The target is the glycerol uptake operon antiterminator regulatory protein from Bacillales.

Target sequence: MPFNGQQMLPAIRSMKDFDKMLKYPFHYGVFLDLHVGMLKSVFDYARSKNREMFLHLDLIHGLSSDEHATEYICQTIRPYGIISTRGSVIKKARQLGVRAIMRTFVIDSSALERSIQLIHKTDPDYIEVLPGVVPKVIERIRMETGKPIIAGGLIDTTEEVDLAIKAGASAITSSSTALWEMYTPK

Starting nanobody (VHH) sequence, numbered sequentially along the chain: EVQVVESGGGLVQPGGSLRLSCAASGFTSSTIIIAMGWYRQAPGNQHERVAIILKSGVTVYPDSVKGRFTISRDNAKNTGYLQMNSLKSEDTAVYYCATFALSSGGSLHEYWGQGTQVTVSS

Modelled complex:
């Protein structure tokens, strides 16, 4: 079971939001929109609280998302894994033995086809599908790639979470504390 | 600067219709609008998404409005519409348009309008 059966991955944009996450038993989560200068202290703090956090590399202020940044992050910050839209980042993380989530934007059918091809070439551990409110797209990517799916973006209600999971998503990402409450691990 | 402006609200009798419009402007050329949605909030309630349309043309509706509300967009005008038919007193709320956009760095941003009042009253 991906994430030891945890179906909700809190998306954390600030230490205030991380403190909110700590009120719940979530073991896994995602950091994004942080400044590069705070990464070491943030990940040291998260580990001290026994939380395994992914880092969204493309969304770090002050850091270019490339293979060199990937090497720096994996060696010095040591996140549980990384998330990126970029094939070179995914390949580098895989080379370094670090868990890699490829983030895909399903803007149209052409973007979907290109994403599937890139997934085959880069062999990520997981795929994040955005927007997460189209079950048929989740189903297709799961079937075409055989990879565990994380549904993210624009998920608003428990009905939408349930549909994503029924379509084959192993987890969803959200910053909604209302959804955190409803999908708290037991 | 990004602006999202709703219009078309008003007073209508039960069973009537209204068409809301949402004009979005001020996005940079590197920004991709991936979705436009309509939300509503009645006094004392949490807001509820009543429709969303994705760039692909896919639409999503909750059961409470399915079959009565239709979302559409005019990409040439950066304008979205919500056609509301068979209105009920329960549909009385402030209606907000939201636009969801990806920046060049891949960050998803939300831009909200000020809201337009819809009142369904016999």
């Amino acid at each position: 079971m991906p994430f030891n059966g945890q179906q909700m991955l809190p998306a954390i944009r600030s230490m205030k939001d991380f403190d909110k996450m700590l009120k719940y038993p979530f073991h896994y989560g995602v950091f994004l929109d942080l400044h590069v200068g705070m990464l070491k202290s943030v990940f040291d703090y998260a580990r001290s609280k026994n939380r395994e956090m992914f880092l969204h590399l493309d969304l770090i202020h002050g850091l270019s998302s490339d293979e060199h940044a990937t090497e720096y992050i994996c060696q010095t910050i040591r996140p549980y894994g990384i998330i990126s839209t970029r094939g070179s980042v995914i390949k580098k993380a895989r080379q370094l033995g670090v868990r890699a989530i490829m983030r895909t934007f399903v803007i149209d059918s052409s973007a979907l086809e290109r994403s599937i091809q890139l997934i085959h070439k880069t062999d990520p551990d997981y795929i994040e599908v955005l927007p997460g409110v189209v079950p048929k797209v989740i189903e297709r990517i799961r079937m075409e790639t055989g990879k565990p799916i994380i549904a993210g973006g624009l998920i608003d209600t428990t009905e939408e979470v349930d549909l994503a999971i029924k379509a084959g998503a192993s987890a969803i990402t959200s910053s909604s504390t209302a959804l955190w409450e409803m999908y708290t691990p037991k | 600067e990004v602006q999202v402006v709703e219009s078309g609200g008003g007073l209508v009798q039960p069973g009537g219709s209204l068409r809301l419009s949402c004009a979005a402007s001020g996005f940079t050329s590197s920004t991709i609008i991936i979705a436009m949605g309509w939300y509503r909030q009645a006094p004392g309630n949490q807001h509820e998404r009543v429709a969303i349309i994705l760039k692909s043309g896919v639409t999503v509706y909750p059961d409470s409005v399915k079959g009565r509300f239709t979302i559409s967009r005019d990409n040439a005008k950066n304008t979205g519409y919500l056609q509301m038919n068979s209105l009920k007193s329960e549909d009385t709320a402030v209606y907000y348009c939201a636009t969801f956009a990806l920046s060049s760095g891949g960050s998803l941003h939300e831009y909200w309008g000020q809201g337009t009042q819809v009142t369904v009253s016999s």

All structures and binding outcomes described here are predicted, not measured.

With the binder replacements S56N and S107G, predicted binding holds about steady. In CDR2, S56 only grazes target I107, and N56 is similarly peripheral beside target I107 and D108. In CDR3, S107 brushes target D33 and L59, while G107 keeps just the faint contact with L59. Neither position engages the target firmly before or after, which may explain the lack of effect. The starting sequence remains the working design.

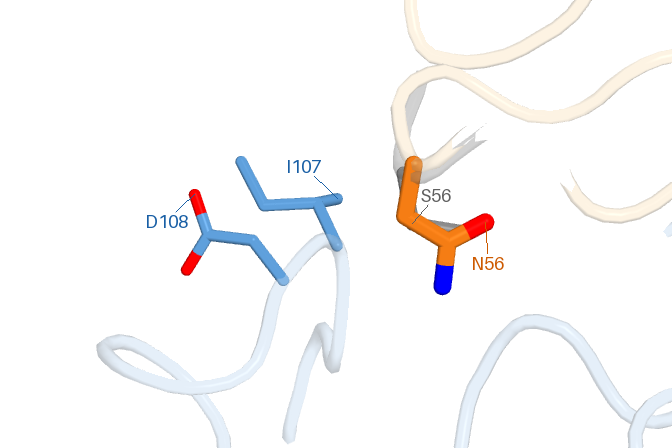
Binder S56N is shown near target I107 and D108, with the old side chain in gray, the new one in orange and target residues in blue. Here and below, any dashes link polar atoms that lie close in one sampled model; a bond that most other predictions lack is treated as absent in the text.

With F100H and S107A in place, both in CDR3, the binder is predicted to outbind the working design. H100 rests against target L154, as F100 does. A107 stays in marginal contact with target L59 but no longer brushes target D33. Such similar contacts do not explain the gain, and neither replacement can take the credit alone. Both enter the working design.

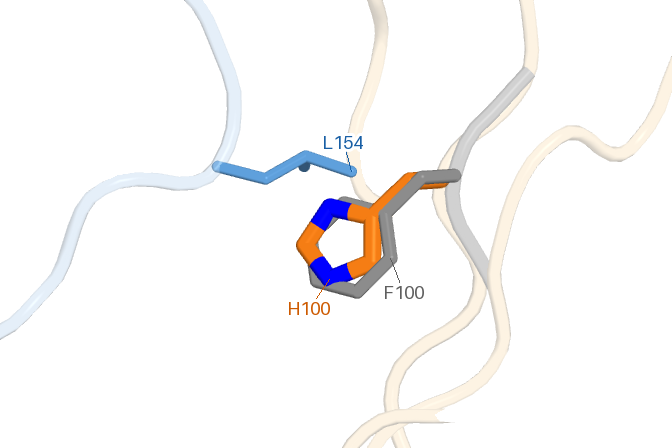
Binder F100H is shown beside target L154.

The K55L and S56N variant is expected to bind the target less tightly than the working design. In CDR2, L55 packs against target I107, which K55 only skims in the working design, and binder I34 in CDR1 also gains contact with I107. Position 56 stays peripheral, with N56 grazing target I107 and D108. The added packing does not account for the decline. Loss of the lysine's charge near target D108 may contribute, although K55L is not tested alone. Neither replacement is kept.

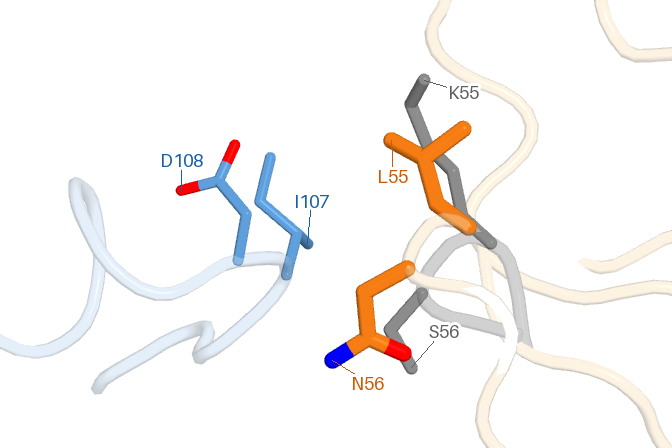
Binder K55L and S56N are shown with target I107 and D108.

The H100W and L102Y variant binds the target far worse in the prediction. In the working design, these CDR3 residues meet hydrophobic side chains, H100 against target L154 and L102 against target F105. The variant cannot be placed reliably on the target, so its contacts are unknown. Both replacements add bulk, which makes crowding a plausible cause. The working design is unchanged.

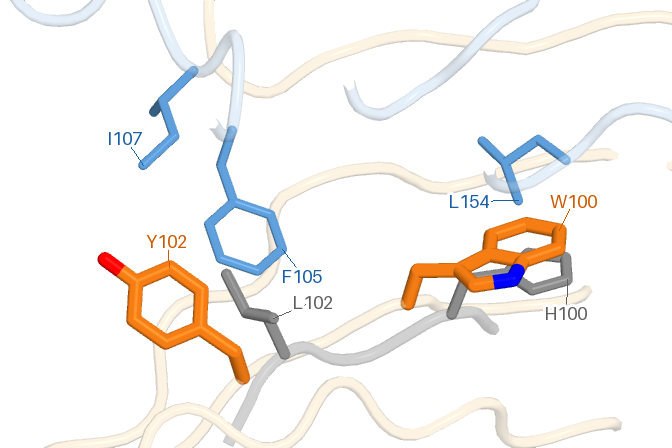
Binder H100W and L102Y are shown with target F105, I107 and L154.

With A35I and V60R, modelled binding weakens. In CDR1, A35 scarcely reaches target L154, whereas I35 packs against target P131 and L154. In CDR2, V60 lightly touches target V133 and E160, whereas R60 hydrogen-bonds to the V133 backbone and lies against target P135. Binder I34 gains contact with target I107, and binder R49 and K55 form salt bridges with target D156 and D108, respectively. However, binder I52 loses its packing against target L154, and the binder G106 backbone loses its hydrogen bond to target R103. These losses may outweigh the additions, and the pair is dropped.

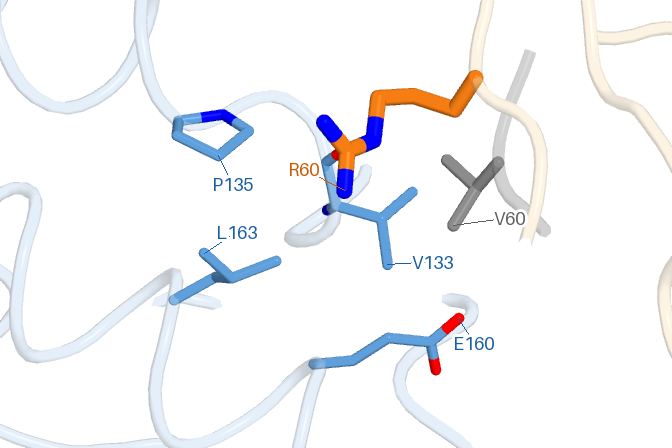
Binder V60R is shown with target V133, P135, E160 and L163.

With L102Y alone in place, the binder is predicted to underperform the working design by a wide margin. Both leucine and tyrosine pack against target F105, so the loss is not explained by a missing contact. The larger, flat ring may fit poorly, or its hydroxyl may be buried without a partner. This replacement could by itself account for the earlier H100W and L102Y result, leaving the effect of H100W unresolved. L102 is retained.

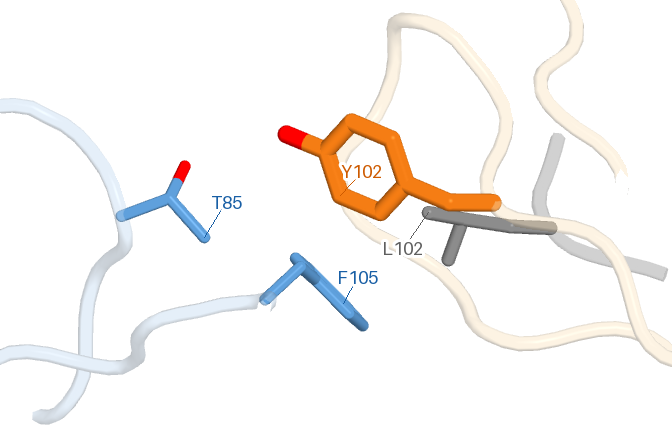
Binder L102Y is shown with target T85 and F105.

The L54Y and G105I variant is expected to bind the target far less tightly than the working design. Beforehand, L54 in CDR2 sits against target P131 and V133, and G105 in CDR3 grazes target D58 and L59. No dependable binding arrangement emerges for the variant. Tyrosine may be too bulky for the patch that leucine covers, or the branched isoleucine may restrict the loop, but the two effects cannot be separated. Neither replacement is carried forward.

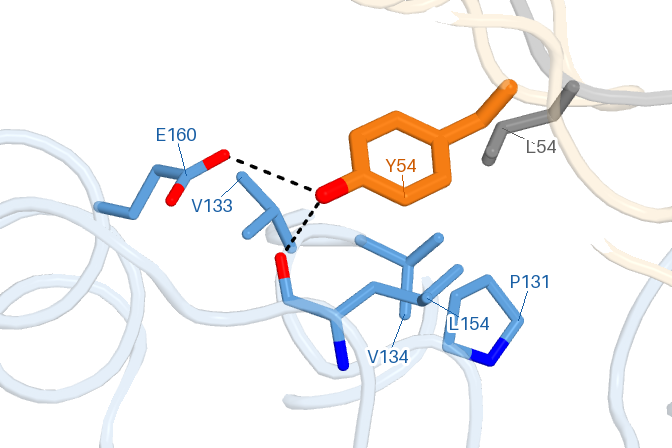
Binder L54Y is shown with target P131, V133, V134, L154 and E160.

The L54M variant binds the target worse, as modelled. Methionine keeps the leucine's contact with target P131 but packs against target L154 in place of V133, while binder V58 gains contact with target V134. Since both side chains are hydrophobic and similar in size, the result suggests that shape matters here, with branched leucine fitting better than the more flexible methionine. L54 stays in the working design.

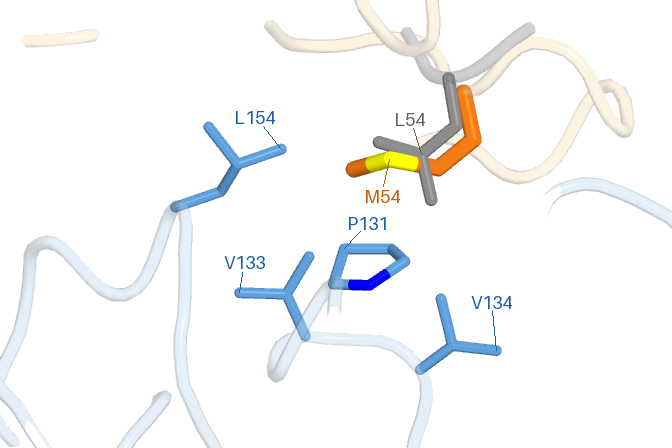
Binder L54M is shown with target P131, V133, V134 and L154.

With L54F and L102G, predicted binding weakens sharply. The replacements remove the leucine that meets target P131 and V133 and the leucine that meets target F105. The resulting complex is too uncertain for new contacts to be assigned. Glycine leaves no side chain to cover F105, and phenylalanine may fit poorly at position 54, so either or both could be responsible. Both leucines are kept.

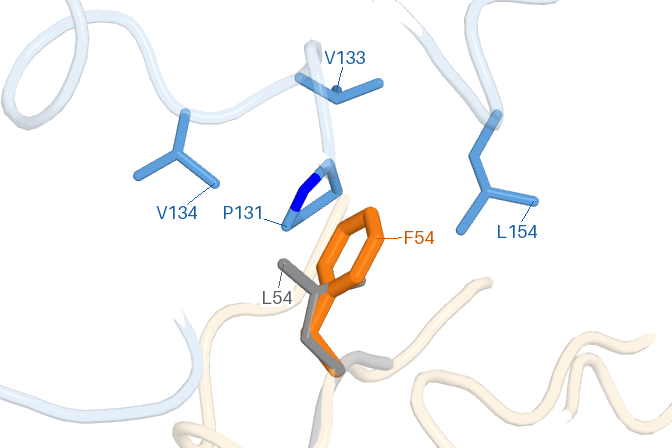
Binder L54F is shown with target P131, V133, V134 and L154.

With G105R in place, the modelled binder appears to outbind the working design. G105 makes only glancing contact with target D58 and L59, whereas R105 hydrogen-bonds to the backbone of target D58 and I60. Arginine is long and carries hydrogen-bond donors suited to backbone carbonyls, so it probably helps by tying CDR3 to this target loop. Elsewhere, binder I34 gains packing against target I107, and binder L54 loses packing against target P131. G105R joins the working design.

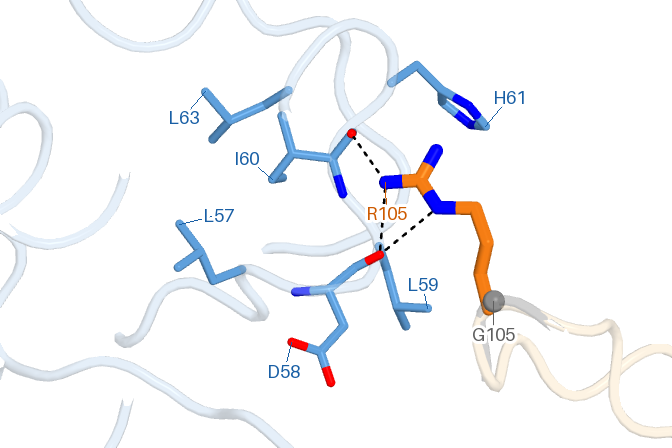
Binder G105R is shown with target L57, D58, L59, I60, H61 and L63.

The H100I and L102M variant should, by prediction, bind the target less tightly than the working design. The partners are unchanged, with I100 against target L154 and M102 against target F105. Binder L54 also regains target P131, and binder L108 adds contact with target F105. These contacts offer no clear reason for the decline, although they suggest that hydrophobic character alone is not enough at this pair of positions. H100 and L102 remain.

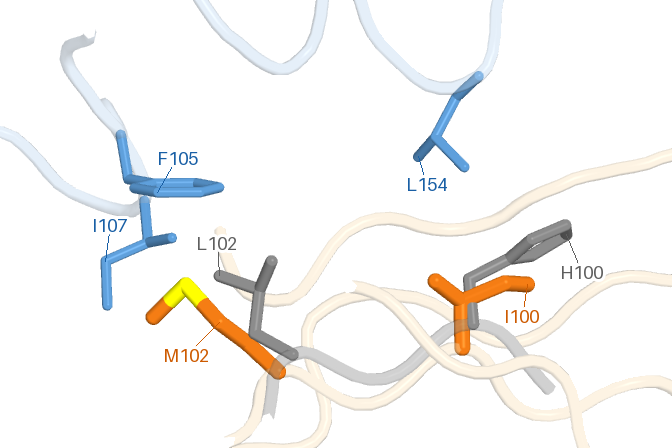
Binder H100I and L102M are shown with target F105, I107 and L154.

The A35T variant is computed to bind the target worse. A35 just reaches target L154, and T35 makes only faint contact with target P131 and L154. Around it, binder L54 moves from target V133 to V106 and V134, and binder R49 exchanges packing against target D156 for a salt bridge with it. Together with the earlier variant containing A35I, this suggests that a larger, branched side chain at position 35 disturbs neighboring contacts. Alanine is retained.

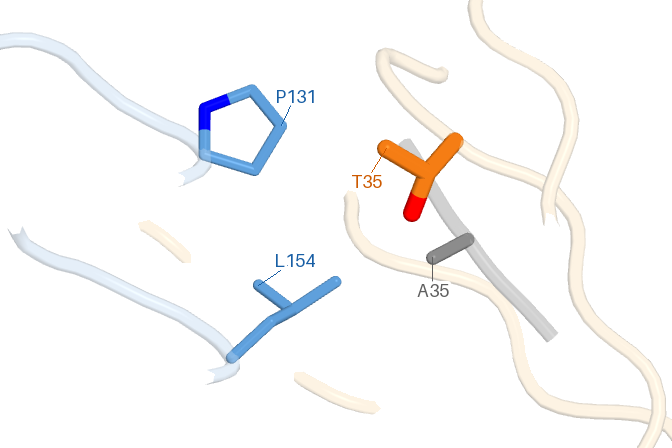
Binder A35T is shown with target P131 and L154.

With S56W and A107M, predicted binding is about unchanged. Where S56 only brushes target I107, W56 spreads across target V106, I107, D108, V134 and V137. Likewise, A107 skims target D33 and L59 in the working design, while M107 packs against both and against target L32. The broader contact brings no clear benefit, perhaps because covering the aspartates and ordering large side chains offsets the packing. Neither replacement is adopted.

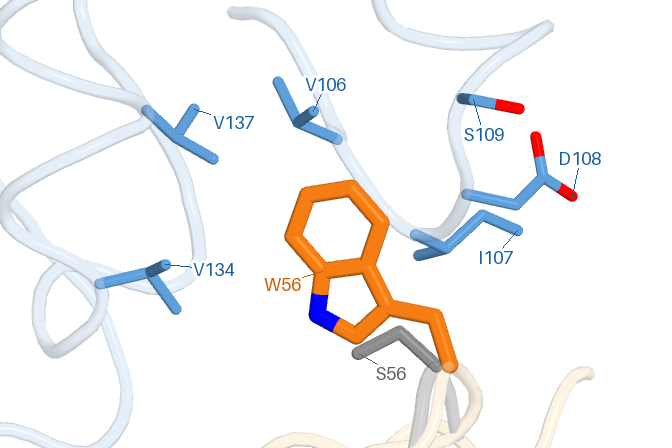
Binder S56W is shown with target V106, I107, D108, S109, V134 and V137.

With V60I and H109N in place, the binder is predicted to outbind the working design. Binder V60 lies at the edge of contact with target V133 and E160, and isoleucine, one carbon larger, settles against V133. In CDR3, neither H109 nor N109 contacts the target consistently. The added hydrophobic packing is the more evident explanation, but an indirect contribution from H109N cannot be excluded. Both replacements are carried forward.

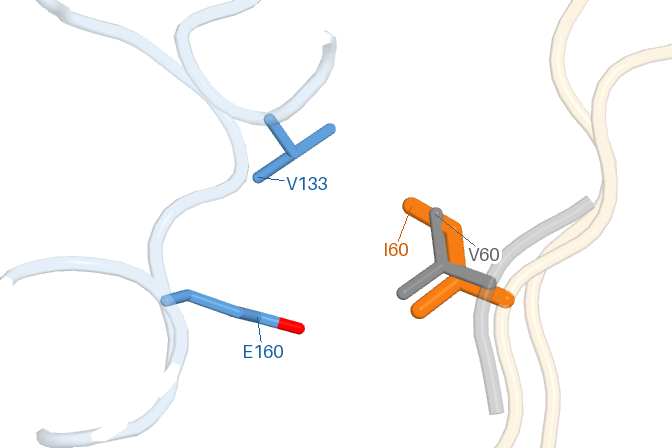
Binder V60I is shown with target V133 and E160.

The I52T and L108D variant is expected to bind the target far less tightly than the working design. I52 in CDR2 and L108 in CDR3 both pack against target L154 beforehand. In the variant, the binder shifts on the target and T52 hardly reaches L154. D108 instead forms a backbone hydrogen bond to target R13 and a salt bridge with target R103, and lies against target F105. These new interactions apparently cannot make up for the lost hydrophobic cover around L154. The pair is dropped.

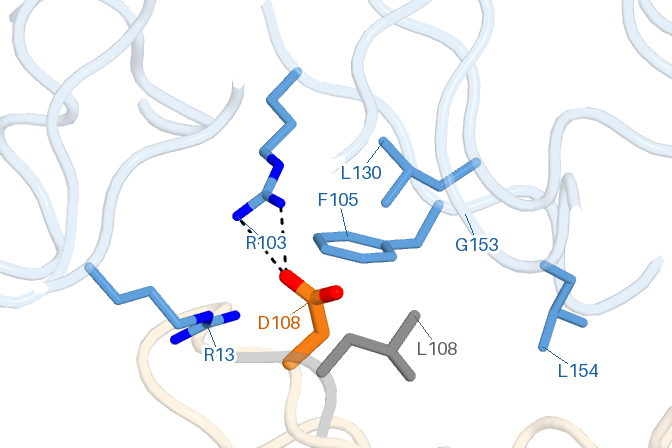
Binder L108D is shown with target R13, R103, F105, L130, G153 and L154.

The best design overall carries V60I, F100H, G105R, S107A and H109N. It is predicted to bind far better than the starting nanobody, and its interface is modelled with confidence.

Final sequence: EVQVVESGGGLVQPGGSLRLSCAASGFTSSTIIIAMGWYRQAPGNQHERVAIILKSGVTIYPDSVKGRFTISRDNAKNTGYLQMNSLKSEDTAVYYCATHALSSRGALNEYWGQGTQVTVSS

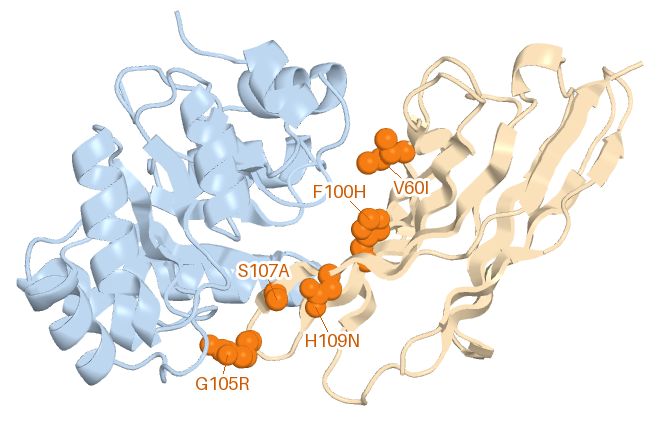
The whole final complex is shown with the target in pale blue, the binder in pale orange and the side chains that differ from the start as orange spheres.

The predictions favor a binder that covers the target's hydrophobic residues with closely fitting, mostly aliphatic side chains. Binder I52, H100 and L108 gather around target L154, binder L54 and I60 meet target V133, and binder L102 meets target F105. Binder I34 and K55 lie against target I107. Single replacements support leucine over methionine at position 54, leucine over tyrosine at 102 and alanine over threonine at 35, whereas the support for binder H100 and I60 comes from paired replacements.

Around this packing, the predictions favor polar contacts, notably from arginines that reach the target backbone. Binder R105, the only improvement isolated by a single replacement, hydrogen-bonds to the backbone of target D58 and I60. Binder R49, in the framework, does the same with target L154 and forms a salt bridge with target E160, while the binder G106 backbone bonds to target R103. The predictions disfavor variants with aromatic residues at binder position 54 or 102, added bulk at 35, or polar residues at 52 and 108 together. Extra contact is not enough in itself, since larger side chains and new salt bridges repeatedly appear in variants whose predicted binding is unchanged or weaker.